Side-chain changes in a minibinder against a Nitrosomonas PepSY domain-containing protein

The starting design is an 89-residue helical minibinder that rests its first and fourth helices against a PepSY domain-containing protein from Nitrosomonas.

Target sequence: MKKIGSATVFAAVMLLFSFNNAFADSEGLPADRVITAIQTAVAANPGLIHEVEVDQEHGKLIVEIKIIDAKGQKTKVKIDPEKNEVIR

Starting design: DNALFFHSSPMAQKILALVDNILENMVYVAKSEKEKKRIKKIIEKFEKLKQGKLSFKEFKKYLEEQPPEMKRFKSNQKLIIILLQLALQ

The two are predicted to dock like this:
Amino acid sequence: MKKIGSATVFAAVMLLFSFNNAFADSEGLPADRVITAIQTAVAANPGLIHEVEVDQEHGKLIVEIKIIDAKGQKTKVKIDPEKNEVIR
Amino acid sequence: DNALFFHSSPMAQKILALVDNILENMVYVAKSEKEKKRIKKIIEKFEKLKQGKLSFKEFKKYLEEQPPEMKRFKSNQKLIIILLQLALQ
């Protein structure tokens, strides 16, 4: 999915649901870590969750959360799911 | 749907806290009193769900029946439904 939008958030969350119920460990994260990462991202940058993706950077899994603030501006928050910390 | 089940699961507790945060952030970004009023009503329904005074099916239907004016919140409402379904597993 190249375009960012409401459908993107829905698809990412459906993948999270699949990870919890049946999914392989090879490239996925446990649902617990993704949920915690979202909590951390929203706490750091309040707003509407627009996109949640699990991605790989430098051989390490990260959680990317795009948040739309009260002024409509998009912020991308990257979380290290092992340390549960904002990175960059 | 059981309020005791929600309370006793560590993962369910994390999910409920995240749903609380999502709802509060929806209030935070609301642009009109009409939007705020509708979101605050959703919060009231969610509190009743947590207390076992409203079923998940009823709460889900309430979210799905929000009027078109709430369109920009629809993705977060769908996220809430998915998270709560996960918490009930």

Helix 1 runs along the target helix spanning A31 to Q39 and reaches target P46 to I49 and A70. Helix 4 meets target L48 and I49, on a strand, and continues along target F10 to N20. Below, residues belong to the binder unless marked as the target's. All structures and binding outcomes are computed predictions, untested by experiment.

Problem: F73, in helix 4, rests against target L48. Is the F73H mutant predicted to be a stronger binder than the start?

Solution: No, it is predicted to be weaker, and no reliable pose emerges. The smaller, more polar histidine probably covers the target leucine less well. The start remains the working design, the one each mutant is built on and compared with.

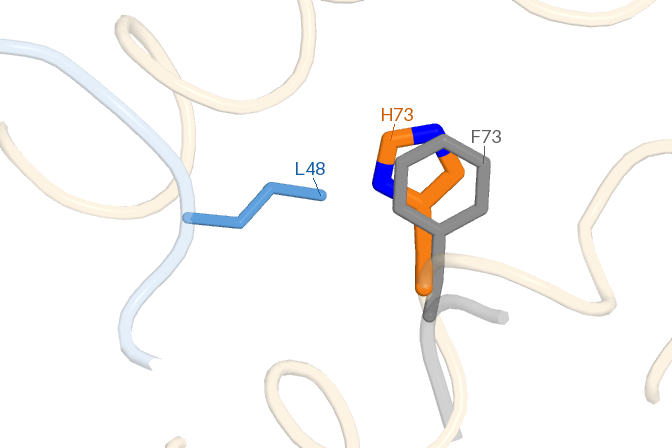
F73H beside target L48, with the old side chain in gray, the new one in orange and target residues in blue. Throughout, dashed lines are the polar contacts of just the one model drawn; only those that persist from model to model count as bonds in the text.

Problem: N76, in helix 4, touches target L48 and hydrogen-bonds to the backbone of target I49. The terminal Q89 touches target F17 and hydrogen-bonds to target N20. Is the N76W, Q89S mutant worth pursuing for binding?

Solution: No, it is predicted to bind far worse and cannot be placed with confidence. Tryptophan may be too bulky to replace an amide bonded to the strand, though Q89S could share the blame.

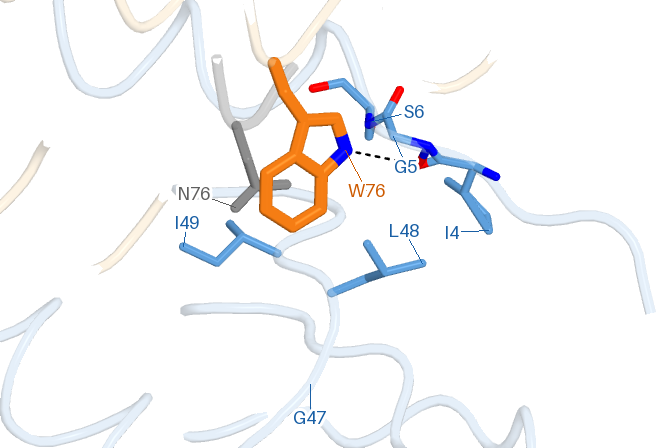
N76W near target G47, L48 and I49.

Problem: K14, in helix 1, forms a salt bridge with target D32 and a backbone hydrogen bond to target Q39. S75, in helix 4, grazes target S6, V9 and I49. What do K14Y and S75N together do to binding?

Solution: They weaken predicted binding and leave the pose uncertain. Losing the positive charge opposite target D32 is a plausible cause, but neither change is tested alone.

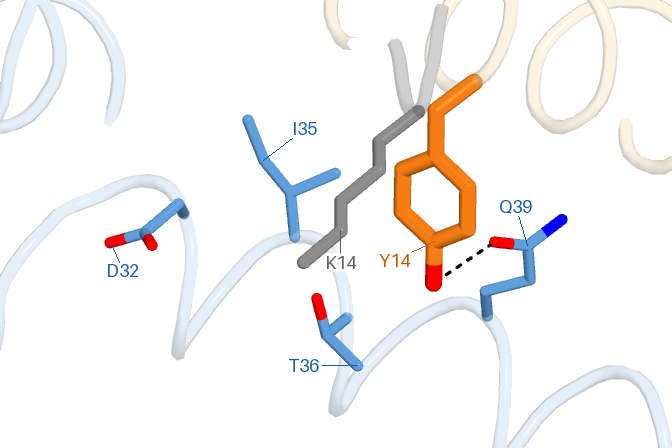
K14Y with target D32, I35, T36 and Q39.

Problem: L79, in helix 4, lies against target V13 and I49. Is the L79F mutant a stronger or weaker binder than the working design?

Solution: Neither, it is predicted to be about on par. Phenylalanine keeps the same partners, suggesting room for a larger hydrophobic group, while L86 loses contact with target N20 and Q89 with target F17. The change is not kept.

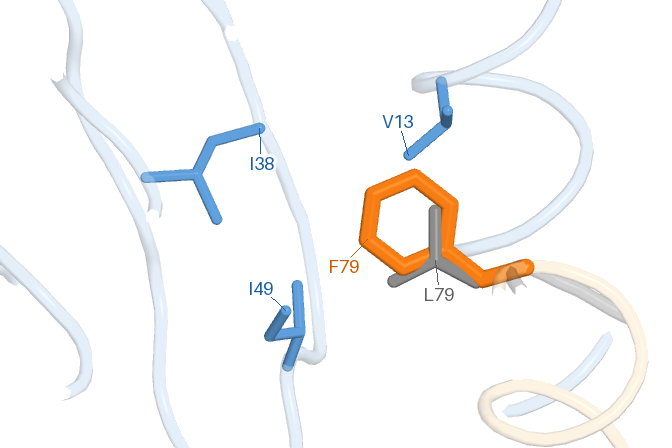
L79F among target V13, I38 and I49.

Problem: V29, in helix 1, nestles against target G47, L48 and A70. Is the V29L mutant a stronger binder?

Solution: No, it is predicted to be far weaker, with no dependable pose. Both side chains are hydrophobic, so shape is the likely problem: the longer leucine may not fit so close to the target backbone.

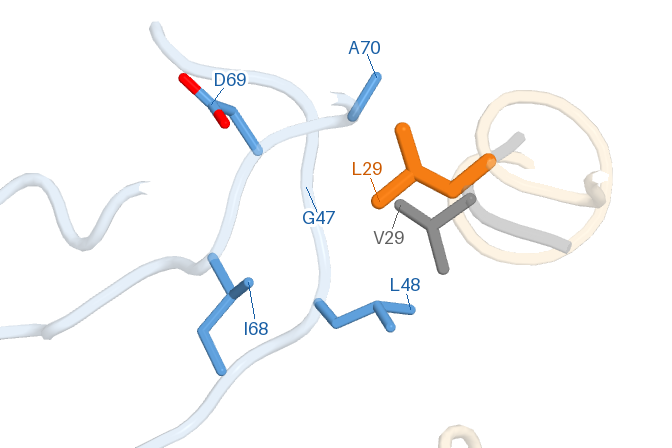
V29L with target G47, L48 and I68 to A70.

Problem: M26, in helix 1, leans on target L48. Is the M26E mutant worth pursuing for binding?

Solution: No, its computed binding is far worse and its placement unresolved. Glutamate would bring a charge against a hydrophobic side chain, probably shedding water with nothing gained in return.

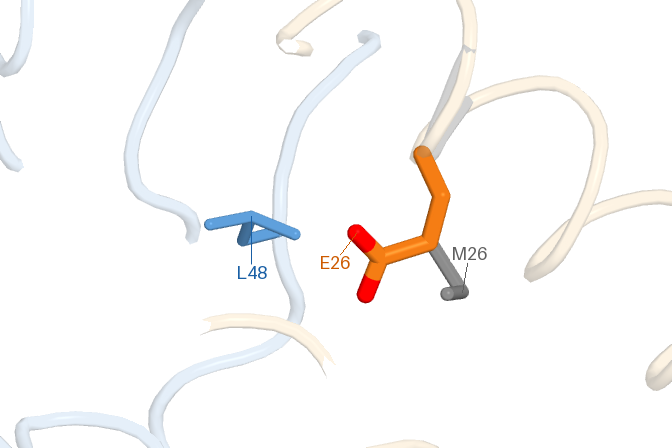
M26E beside target L48.

Problem: Y28, in helix 1, covers target P46 and A70, while N76 contacts target L48 and the backbone of target I49. What do Y28I and N76F together do to binding?

Solution: They greatly weaken predicted binding, and no trustworthy pose results. Both mutants with an aromatic residue at 76 fare badly, which suggests that the asparagine's hydrogen bond matters, although each carries a second change.

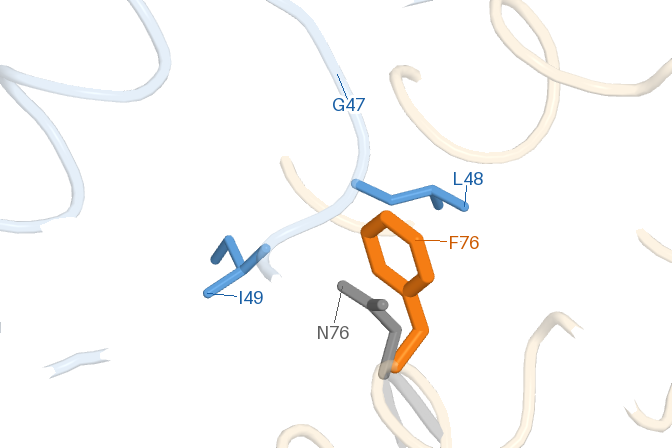
N76F, laid onto the working design's pose, with target G47, L48 and I49.

Problem: In helix 4, F73 touches target L48, and L86 touches target F17 and N20. Is the F73Y, L86V mutant a stronger or weaker binder than the working design?

Solution: Stronger, by prediction, and it becomes the working design. Y73 stays on target L48, while V86 has no consistent partner. L79 and I82 lose target V13, and Q89 loses target F17. These contacts do not explain the gain, and neither change can take sole credit.

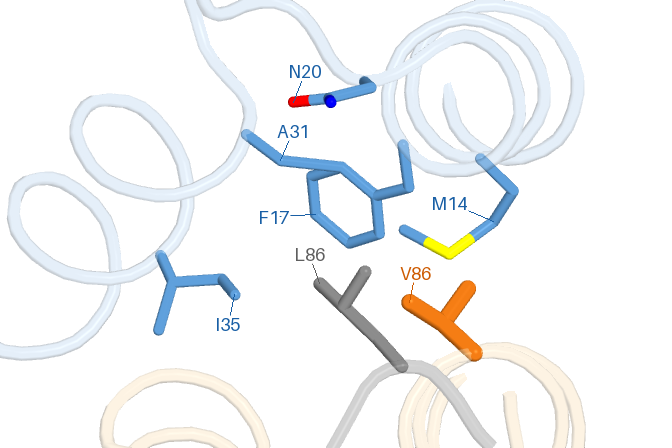
L86V with target M14, F17, N20, A31 and I35.

Problem: N21, in helix 1, only brushes target Q39. Is the N21L mutant a stronger binder?

Solution: Yes, it is predicted to be stronger, and the change is kept. L21 settles against target Q39 and V42, the pose shifts, and N25 gains a hydrogen bond to the backbone of target G47, one also seen in the start. Leucine probably buries a nonpolar patch that asparagine leaves open.

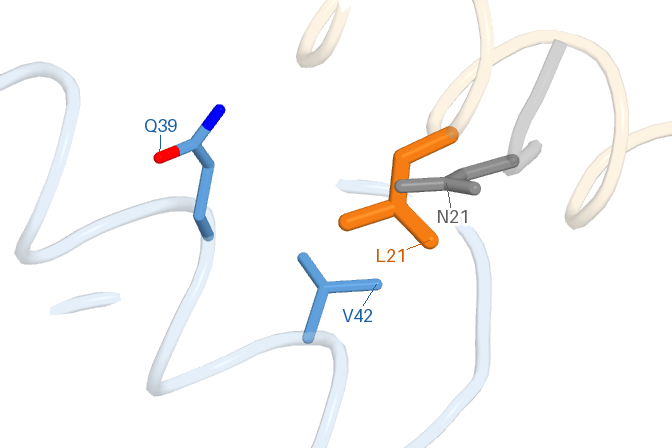
N21L facing target Q39 and V42.

Problem: L21 now sits on target Q39 and V42, while I82, in helix 4, has no lasting contact with the target. Is the L21F, I82V mutant worth pursuing for binding?

Solution: No, it is expected to bind far worse. In a shifted pose, F21 keeps leucine's partners and adds target A43, V82 meets target V13, and N25 meets target V42. Despite these additions, the ring may push helix 1 out of its best position, though I82V could also contribute.

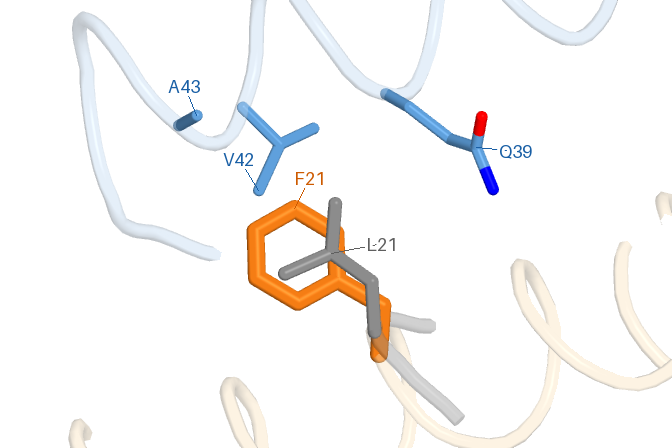
L21F with target Q39, V42 and A43.

Problem: K14 pairs with target D32 and hydrogen-bonds to target T36, and L79 touches target I49. What do K14Y and L79E together do to binding?

Solution: They sharply weaken modelled binding, leaving no credible pose. Either could be responsible, since tyrosine cannot form the salt bridge and glutamate would put a charge on a hydrophobic surface.

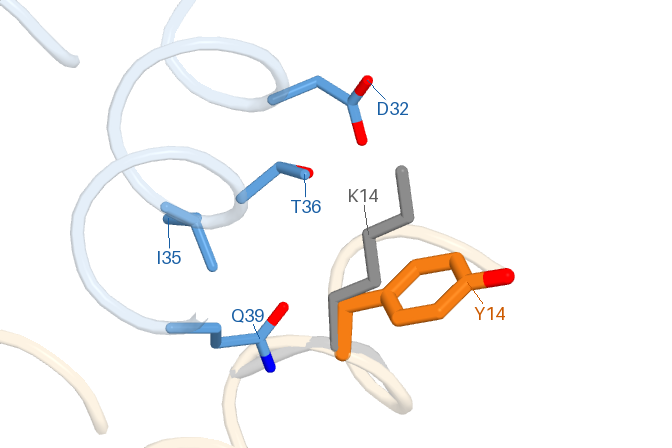
K14Y, laid onto the working design's pose, with target D32, I35, T36 and Q39.

Problem: S75 makes only glancing contact with target T8 and I49. Is the S75K mutant a stronger or weaker binder than the working design?

Solution: Stronger in the prediction, so S75K is carried forward. The pose shifts, and K75 hydrogen-bonds to the backbone of target H50. Lysine's length probably lets it reach a part of the strand that serine cannot.

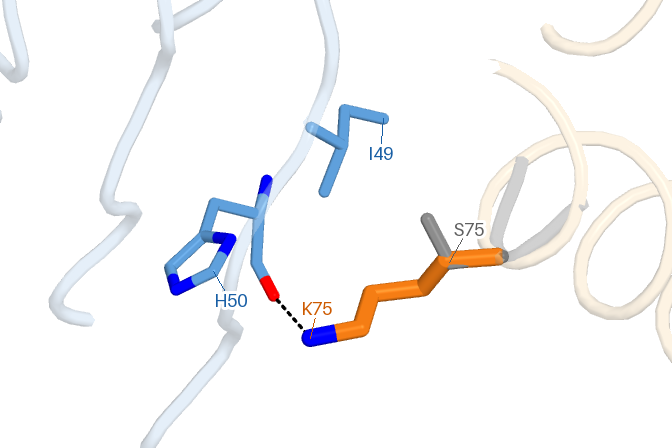
S75K with target I49 and H50, the old binder laid onto the new pose.

Problem: N25, in helix 1, touches target G47 and hydrogen-bonds to its backbone. Is the N25D mutant a stronger binder?

Solution: No, it is computed to be weaker. D25 keeps a hydrogen bond to that backbone and now rests on target P46. The two side chains are similar in shape, so the likely cost is partly burying a negative charge.

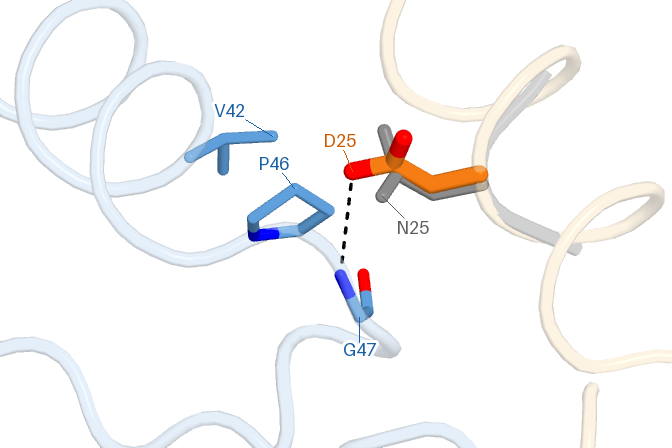
N25D near target V42, P46 and G47.

Problem: In helix 1, I15 touches target I35, and L21 touches target Q39 and V42. Is the I15A, L21Y mutant worth pursuing for binding?

Solution: No, predicted binding is worse. A15 hardly reaches target I35, Y21 keeps leucine's partners, and the pose shifts, with L83 now meeting target I35. Lost hydrophobic packing at 15 and extra bulk at 21 may both play a part.

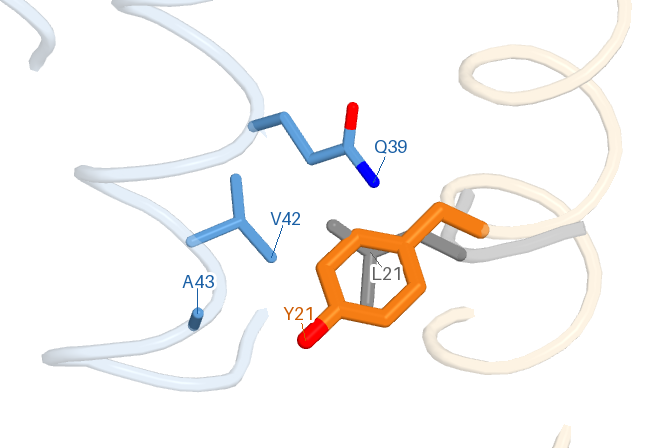
L21Y with target Q39, V42 and A43.

Problem: In the present working design, L79 lies against target F10 and I49. What does L79F do to binding here?

Solution: Nothing notable; predicted binding holds steady. F79 keeps target I49 and trades target F10 for target I38, apparently an even exchange of hydrophobic contact. Leucine stays.

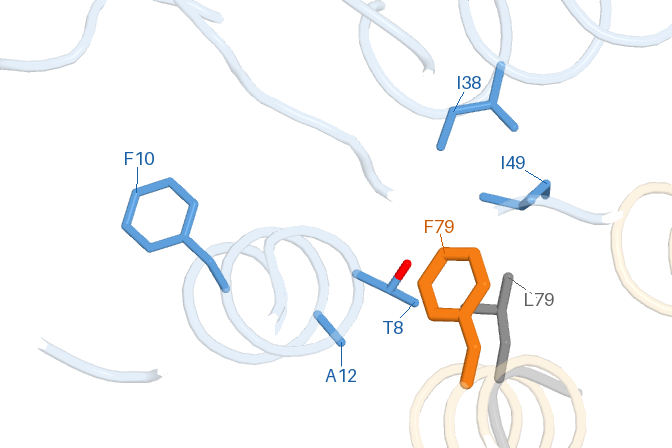
L79F among target F10, I38 and I49.

Problem: In helix 4, Y73 rests on target L48, while L83 makes no regular contact with the target. Is the Y73V, L83V mutant a stronger or weaker binder than the working design?

Solution: Far weaker, as modelled. Neither valine holds a target contact, although K31 gains a hydrogen bond to the backbone of target A70, R72 meets target L48, and K75 meets target I68. Together with F73H, this suggests that 73 needs a large, mostly nonpolar ring, but L83V may also matter.

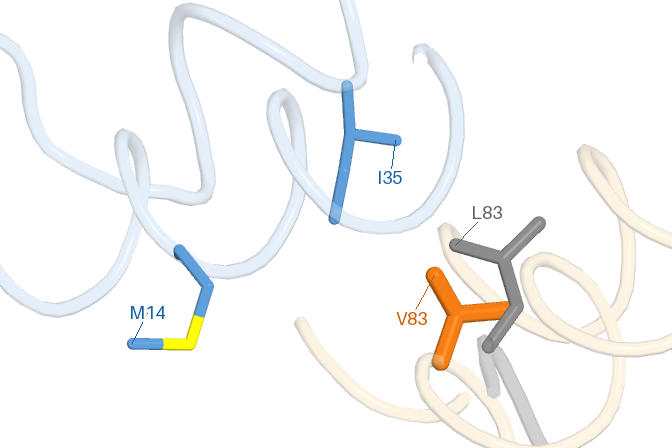
L83V with target M14 and I35.

Problem: Y28 lies across the target loop residues P46 and A70. Is the Y28F mutant a stronger binder?

Solution: No, it is predicted to bind about as well. F28 keeps the same partners, so the ring probably does the work and the hydroxyl adds little. Tyrosine is retained.

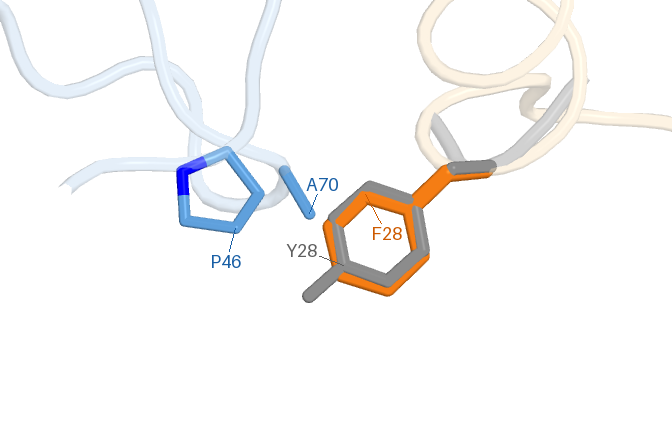
Y28F against target P46 and A70.

Problem: E33, in helix 2, has no persistent partner on the target. Is the E33K mutant worth pursuing for binding?

Solution: Not for binding, which is essentially unchanged in the prediction. K33 finds no partner either, so the charge reversal is probably too far from the interface to matter. It is not kept.

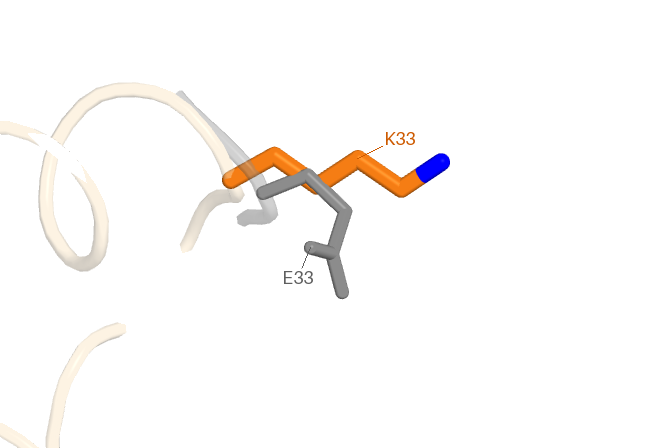
E33K, with no target residue close enough to be drawn.

Problem: L21 lies against target Q39 and V42. What does L21Y alone do to binding?

Solution: It weakens predicted binding. Y21 keeps target V42 but exchanges target Q39 for target A43. With no second change involved, this supports the inference that an aromatic ring fits this surface less well than leucine.

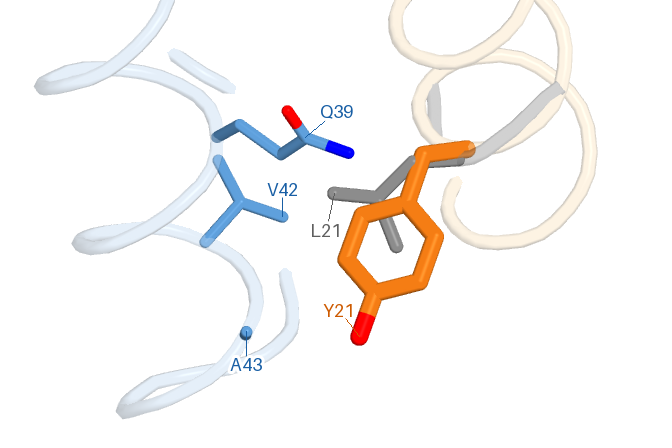
L21Y beside target Q39, V42 and A43.

The best design overall carries N21L, F73Y, S75K and L86V. It has a confidently modelled interface and is predicted to bind far better than the start.

Final design: DNALFFHSSPMAQKILALVDLILENMVYVAKSEKEKKRIKKIIEKFEKLKQGKLSFKEFKKYLEEQPPEMKRYKKNQKLIIILLQVALQ

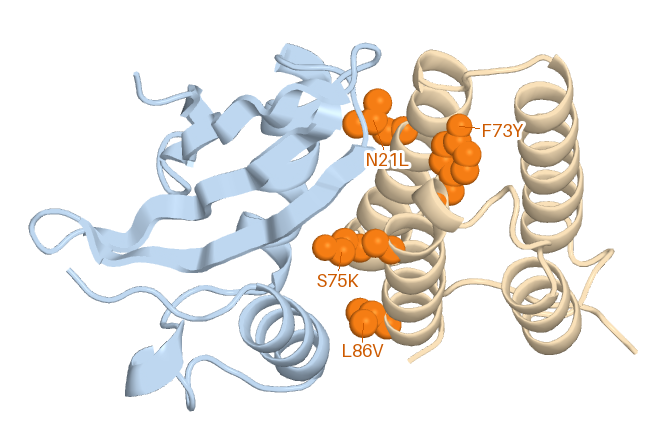
The whole final complex, with the target in pale blue, the binder in pale orange and the side chains that differ from the start as orange spheres.

The predictions favor close hydrophobic packing around target L48 and the nearby loops: methionine at 26, a compact valine at 29, and tyrosine or phenylalanine at 28 and 73. Position 79 takes leucine or phenylalanine against target I49, which I22 also touches. Along the target helix they favor leucine at 21, with M11, I15 and L18 completing the nonpolar face. In the final model I82 and V86 reach target M14 and F17, though their separate value is untested.

Among polar groups, the predictions favor those that reach the target's backbone: a neutral asparagine at 25 for target G47 and lysine at 75 for target H50. Asparagine at 76 for target I49 and lysine at 14 for the salt bridge with target D32 also seem worth keeping, on the evidence of paired changes. The changes to avoid are negative charge at 25 or 26, a longer side chain at 29, an aromatic ring at 21 and histidine at 73. Less certainly, the predictions also disfavor aromatic residues at 14 or 76, small ones at 15 or 73, and glutamate at 79.